User: The target is a STAS domain-containing protein from a Chloroflexota bacterium: MSNTLFLNATTPESMKVISQLDEQGHKSRIANSLQAAIRALEEHVPDLVVIDASLEFSSTTALIYIRNMFSGEIAAYGEKISAATRQLLVHLGVTVILRSISEIASLLLSRSSAHALKGAA

The starting nanobody, numbered sequentially, is: QVQLVETGGGLVQAGGSLRLSCVASGGTYITYWTGWFRQAPGKERDFVAGISGSGGSTYYQDSVKGRFTISRDNAKNTVYLQMNSLKPEDTAVYYCKALLNYPSGNGWVTSVWGRGTLVTVSS

Advisor: All structures and outcomes here are computed predictions, not measurements.

User: The first step mutates the binder's Ser57 to Asp, Tyr102 to Pro, Trp108 to Tyr and Val109 to Leu. Tyr102 has no lasting contact. On the target, Ser57 touches Pro12, Trp108 covers Asn3, Lys27, Ser28, Arg29 and His44, and Val109 meets Ser28 and Ile30. Does this affect binding?

Advisor: Yes, it is predicted to weaken it. No reliable pose emerges, and no single mutation can be blamed.

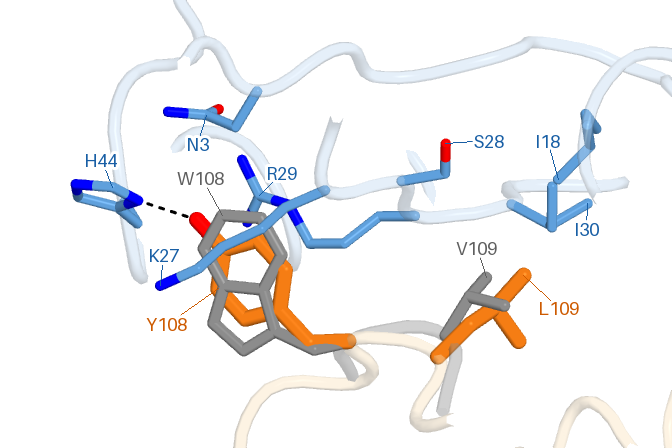
Trp108 to Tyr and Val109 to Leu near target Asn3, Lys27 to Ile30 and His44, with old side chains gray, new ones orange and target residues blue. The close-ups each come from a single predicted structure, whose polar contacts are dashed; the text follows the consensus of the predictions, so the two can differ.

User: Tyr32 in CDR1 rests against the target's Met15 and Ile30. What does Tyr32 to Phe do to affinity?

Advisor: Nothing meaningful; predicted affinity holds steady. Phe keeps Ile30 but loses Met15. The hydroxyl seems dispensable on this hydrophobic patch, and Tyr stays.

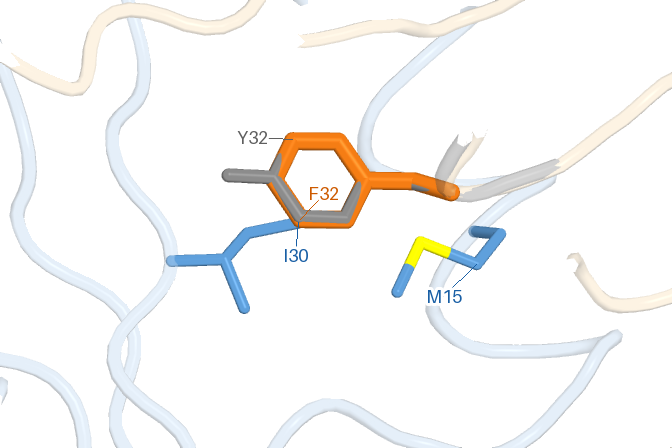
Tyr32 to Phe beside target Met15 and Ile30.

User: Gly50 in CDR2 grazes the target's Pro12. Would Gly50 to Ala be preferred over the best design so far?

Advisor: No; neither is predicted to bind better, so Gly stays. The added methyl finds no lasting partner, and the binder's Lys97 loses its hydrogen bond to the backbone of target Ser19.

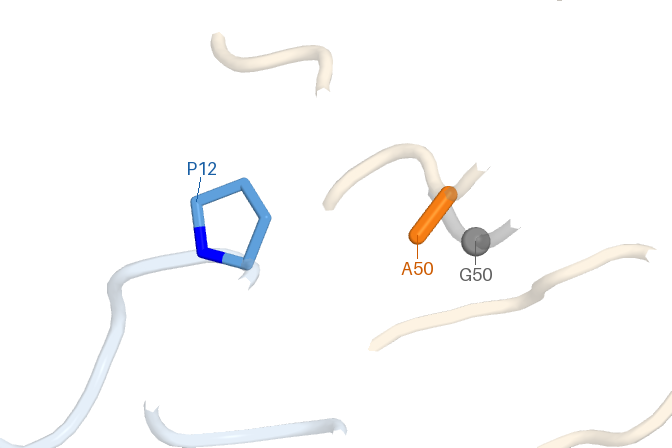
Gly50 to Ala near target Pro12.

User: Asn106 in CDR3 only brushes the target's Arg29 and Glu43. What's the verdict on Asn106 to Tyr?

Advisor: Favorable: much stronger predicted binding, and it is carried forward. Tyr lies against target Arg39 and Glu43, probably because its ring can reach their long side chains. The binder's Trp108 gains a hydrogen bond to Glu43 and its Val109 reaches target Ile18, though its Trp113 loses a hydrogen bond to target Glu23.

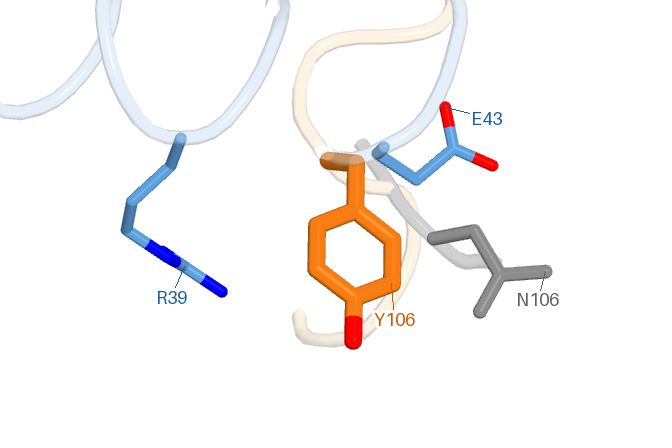
Asn106 to Tyr by target Arg39 and Glu43, with the old binder laid onto the new pose.

User: Trp108 in CDR3 now covers the target's Asn3, Lys27, Arg29 and His44 and hydrogen-bonds to Glu43. With Trp108 to Tyr alone, is binding tightened or loosened?

Advisor: Greatly loosened, by the look of the prediction. The pose shifts, Tyr108 keeps only Arg29, and the binder's Tyr106 loses Glu43. In this design, the larger ring may be holding the loop in place.

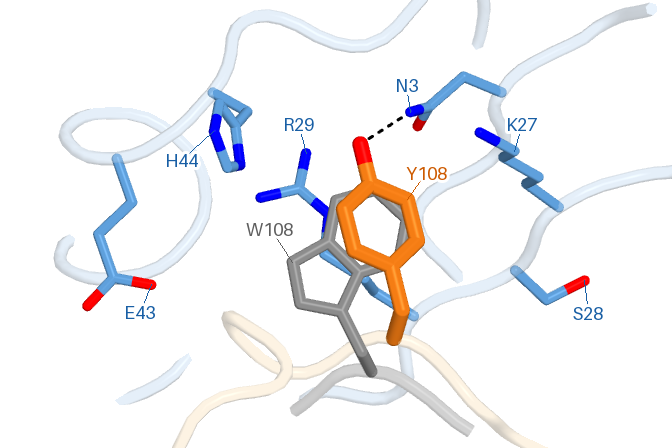
Trp108 to Tyr among target Asn3, Lys27, Arg29, Glu43 and His44.

User: Next in CDR3 come Leu99 to Met, Tyr106 to Asp, Gly107 to Lys and Ser111 to Thr. On the target, Leu99 touches Ile18 and Ser19, Tyr106 meets Arg39 and Glu43, Gly107 pairs backbones with Ile30, and Ser111 hydrogen-bonds to Asp22. Does binding change?

Advisor: Yes, it is predicted to weaken sharply, with no trustworthy pose. Asp might repel Glu43 and Lys might crowd the backbone pairing, but their effects can't be separated.

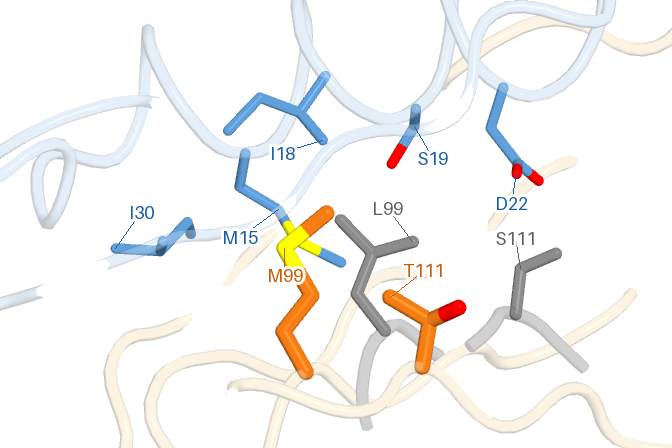
Leu99 to Met and Ser111 to Thr near target Met15, Ile18, Ser19 and Asp22.

User: Gly105 in CDR3 has no consistent target contact. What does Gly105 to Ser do to affinity?

Advisor: It lowers predicted affinity, so Gly stays. Ser makes no consistent contact either, leaving the drop unexplained.

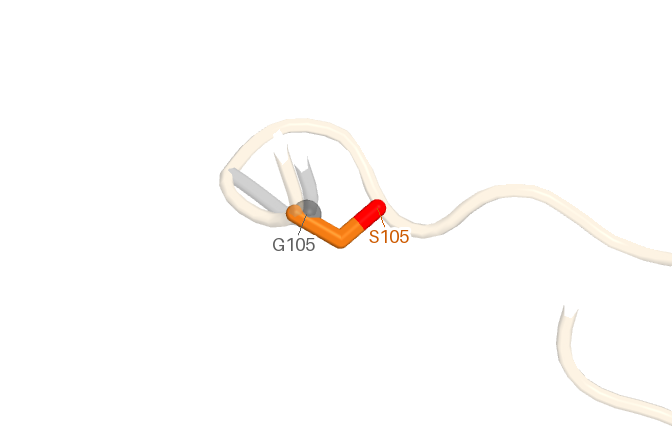
Gly105 to Ser, with no target residue close enough to draw.

User: Take Trp33 to Phe, Pro103 to Arg, Tyr106 to Asn and Trp108 to Tyr. Trp33 in CDR1 lies on the target's Met15, Lys16 and Ser19, Pro103 has no stable contact, and Tyr106 and Trp108 sit as before. Would this variant be preferred?

Advisor: No, the best design so far is predicted to bind far better. Phe33 keeps only Met15, Asn106 just skims target Arg29 and Glu43, and Arg103 finds no partner. Tyr108 hydrogen-bonds to target His44, but the binder's Gly107 loses its pairing with Ile30 and its Lys97 loses a salt bridge to Asp22. Undoing the helpful Tyr106 plausibly contributes.

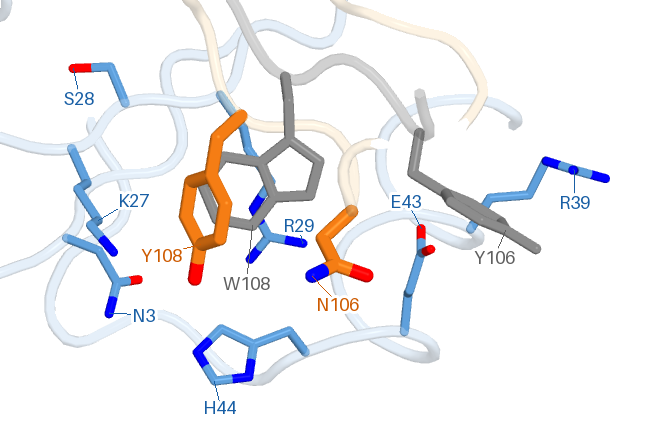
Trp108 to Tyr and Tyr106 to Asn near target Asn3, Arg29, Arg39, Glu43 and His44.

User: Val109 in CDR3 nestles against the target's Ile18, Ser28 and Ile30, pairing backbones with Ser28. What's the verdict on Val109 to Thr?

Advisor: Unfavorable: much weaker predicted binding, and no dependable pose. Thr has nearly Val's shape, so the likely cost is placing a hydroxyl between hydrophobic isoleucines.

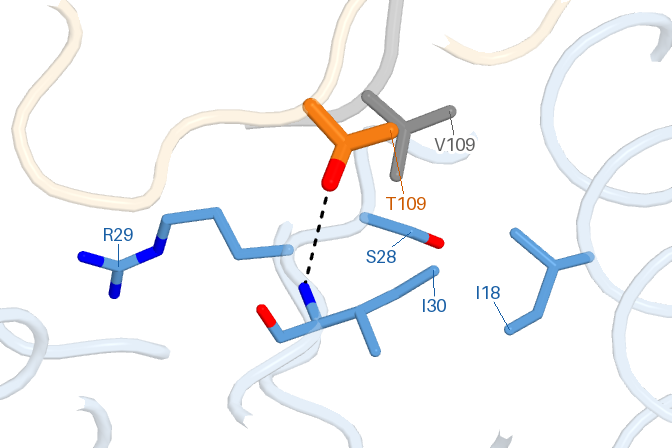
Val109 to Thr beside target Ile18, Ser28, Arg29 and Ile30.

User: Now Tyr32 to Asp, Tyr59 to Lys, Lys97 to Arg and Val109 to His. On the target, Tyr32 touches Met15 and Ile30, Tyr59 touches Lys16, and Val109 sits by Ile18 and Ile30. Lys97 hydrogen-bonds to Ser19 and forms salt bridges with Asp22 and Glu23. Tightened or loosened?

Advisor: Much loosened, according to the prediction, which settles on no clear pose. Asp32 and His109 would bring polar groups to a hydrophobic patch, and Lys59 could repel Lys16. Arg97 keeps its charge, and its own effect is unknown.

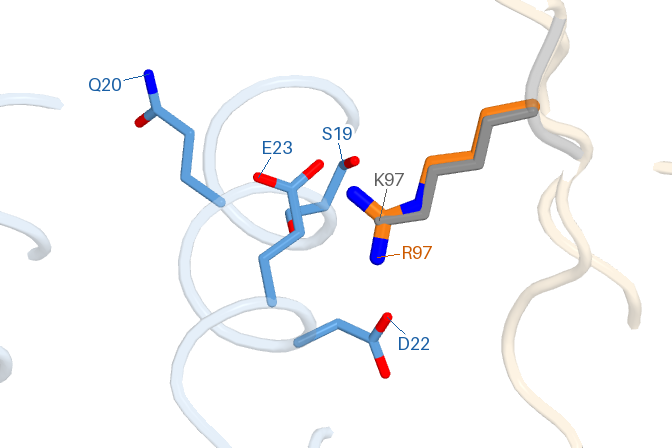
Lys97 to Arg near target Ser19, Asp22 and Glu23, with the variant laid onto the earlier pose.

User: Tyr59 in CDR2 leans on the target's Lys16. Does Tyr59 to Leu do anything to binding?

Advisor: Yes, it is predicted to strengthen it, and Leu59 joins Tyr106 in the best design so far. Leu touches target Pro12 and Glu13 as well as Lys16. A compact, branched side chain may fit the start of this helix more closely than a ring.

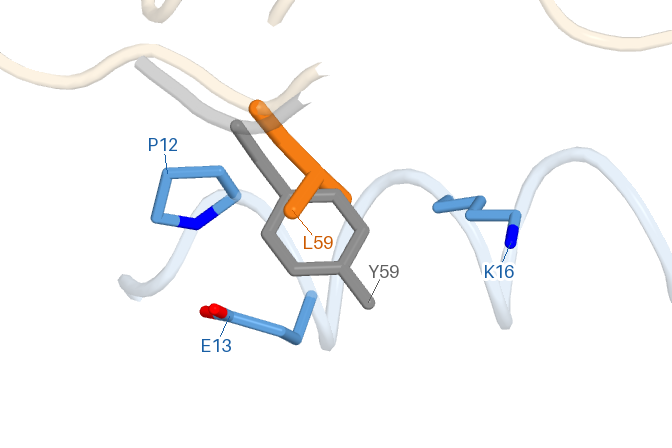
Tyr59 to Leu against target Pro12, Glu13 and Lys16.

User: With Leu59 in place, Gly105 still lacks a regular contact. What does Gly105 to Ser do to affinity here?

Advisor: Nothing meaningful is predicted, so Gly stays. Ser again has no regular partner, though the binder's Trp108 picks up target Ser28. The earlier penalty may depend on the surrounding sequence.

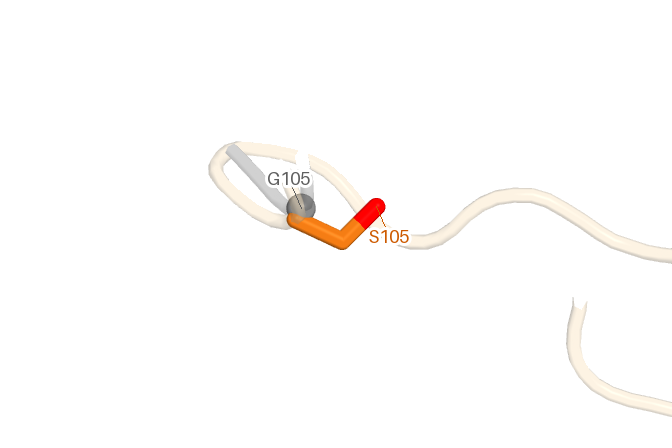
Gly105 to Ser, with no target residue near enough to show.

User: This step combines Ser52 to Thr and Ser57 to Gly in CDR2 with Gly105 to Ser and Trp108 to Tyr. Ser52 and Gly105 have no lasting contacts, Ser57 touches the target's Pro12, and Trp108 covers its site around Arg29, bonding to Glu43. Would this variant be preferred?

Advisor: Yes, it is predicted to bind better, and all four mutations are carried forward. Thr52 settles against Pro12, Gly57 only grazes it, and Ser105 stays out of contact. Tyr108 hydrogen-bonds to target Asn3 and His44 and lies against Lys27 and Arg29, while the binder's Gly107 loses its pairing with Ile30.

Tyr108 alone did badly earlier, so the CDR2 changes may support a pose that suits it. No one mutation can take the credit.

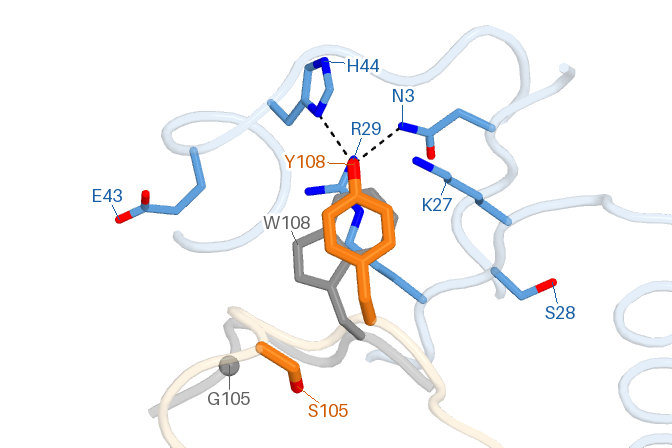
Trp108 to Tyr and Gly105 to Ser, with target Asn3, Lys27, Arg29, Glu43 and His44.

User: Consider Thr52 to Arg, Leu99 to Ile, Gly107 to Leu and Tyr108 to Arg. On the target, Thr52 touches Pro12, Leu99 meets Ile18 and Ser19, Gly107 skims Ser28 to Ile30, and Tyr108 spans Asn3, Lys27, Arg29 and His44. What's the verdict?

Advisor: Unfavorable: far weaker predicted binding, without a credible pose. Arg108 would put positive charge beside Lys27 and Arg29, and Leu107 may crowd that strand, though neither is tested alone.

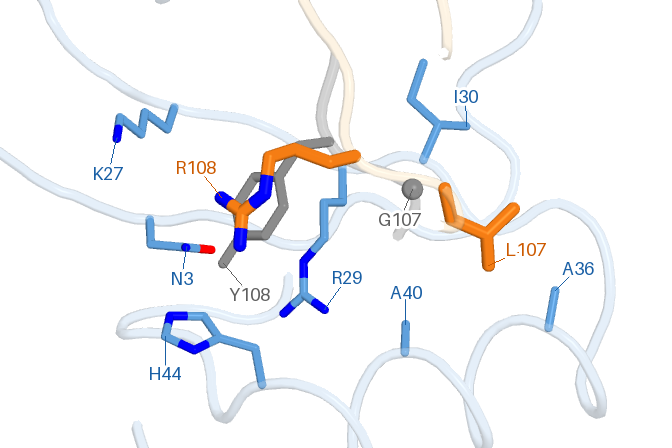
Tyr108 to Arg and Gly107 to Leu near target Asn3, Lys27, Arg29, Ile30 and His44.

User: Now Gly57 to Ser, Thr58 to Ile, Leu59 to Phe and Ser111 to Tyr. Gly57 and Thr58 brush the target's Pro12, Leu59 touches Pro12, Glu13 and Lys16, and Ser111 hydrogen-bonds to Asp22. Is binding tightened or loosened?

Advisor: Greatly loosened, by the look of the prediction, with no convincing pose. Phe59 restores a ring where Leu did better, and Tyr111 may be too bulky to bond with Asp22, but the cause remains uncertain.

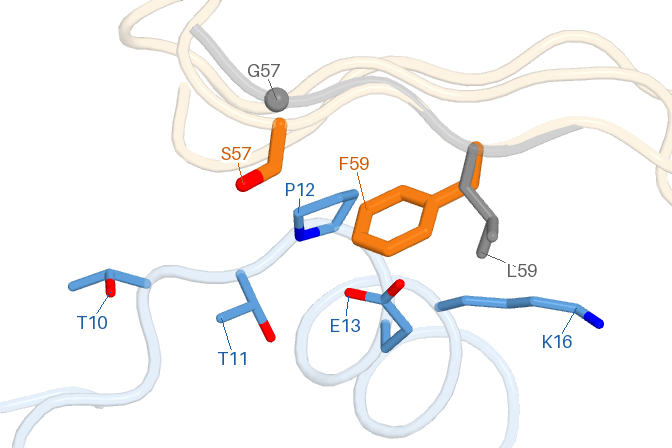
Leu59 to Phe and Gly57 to Ser near target Pro12, Glu13 and Lys16, with the variant laid onto the earlier pose.

User: Which design is best overall?

Advisor: The one carrying Thr52, Gly57, Leu59, Ser105, Tyr106 and Tyr108. Its modelled interface is confident, and it is predicted to bind far better than the start: QVQLVETGGGLVQAGGSLRLSCVASGGTYITYWTGWFRQAPGKERDFVAGITGSGGGTLYQDSVKGRFTISRDNAKNTVYLQMNSLKPEDTAVYYCKALLNYPSSYGYVTSVWGRGTLVTVSS

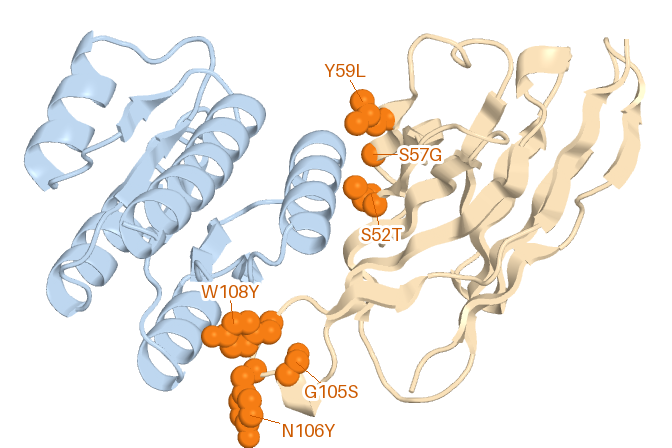
The final complex, with the target pale blue, the binder pale orange and side chains that differ from the start as orange spheres.

User: What does this target want from a binder?

Advisor: Along the target helix from Pro12 to Glu23, the predictions favor compact Leu59 near Pro12 and Lys16, accompanied by Thr52. The binder's Trp33, Phe47 and Leu99 add nonpolar packing, positive Lys97 meets target Asp22 and Glu23, and small, polar Ser111 bonds to Asp22, though none is tested alone.

At the neighboring target strand, they favor hydrophobic Val109 against Ile18 and Ile30, with its backbone paired to Ser28. Binder position 32 accepts Tyr or Phe, and 108 suits an aromatic residue, Trp or Tyr depending on context. Tyr106 brings the largest predicted gain from a single mutation, although it is not among the final model's main contacts.

The clearest thing to avoid is a polar side chain at 109. More tentatively, the predictions disfavor bulk at 107 or 111 and positive charge at 59 or 108, facing the target's own basic residues.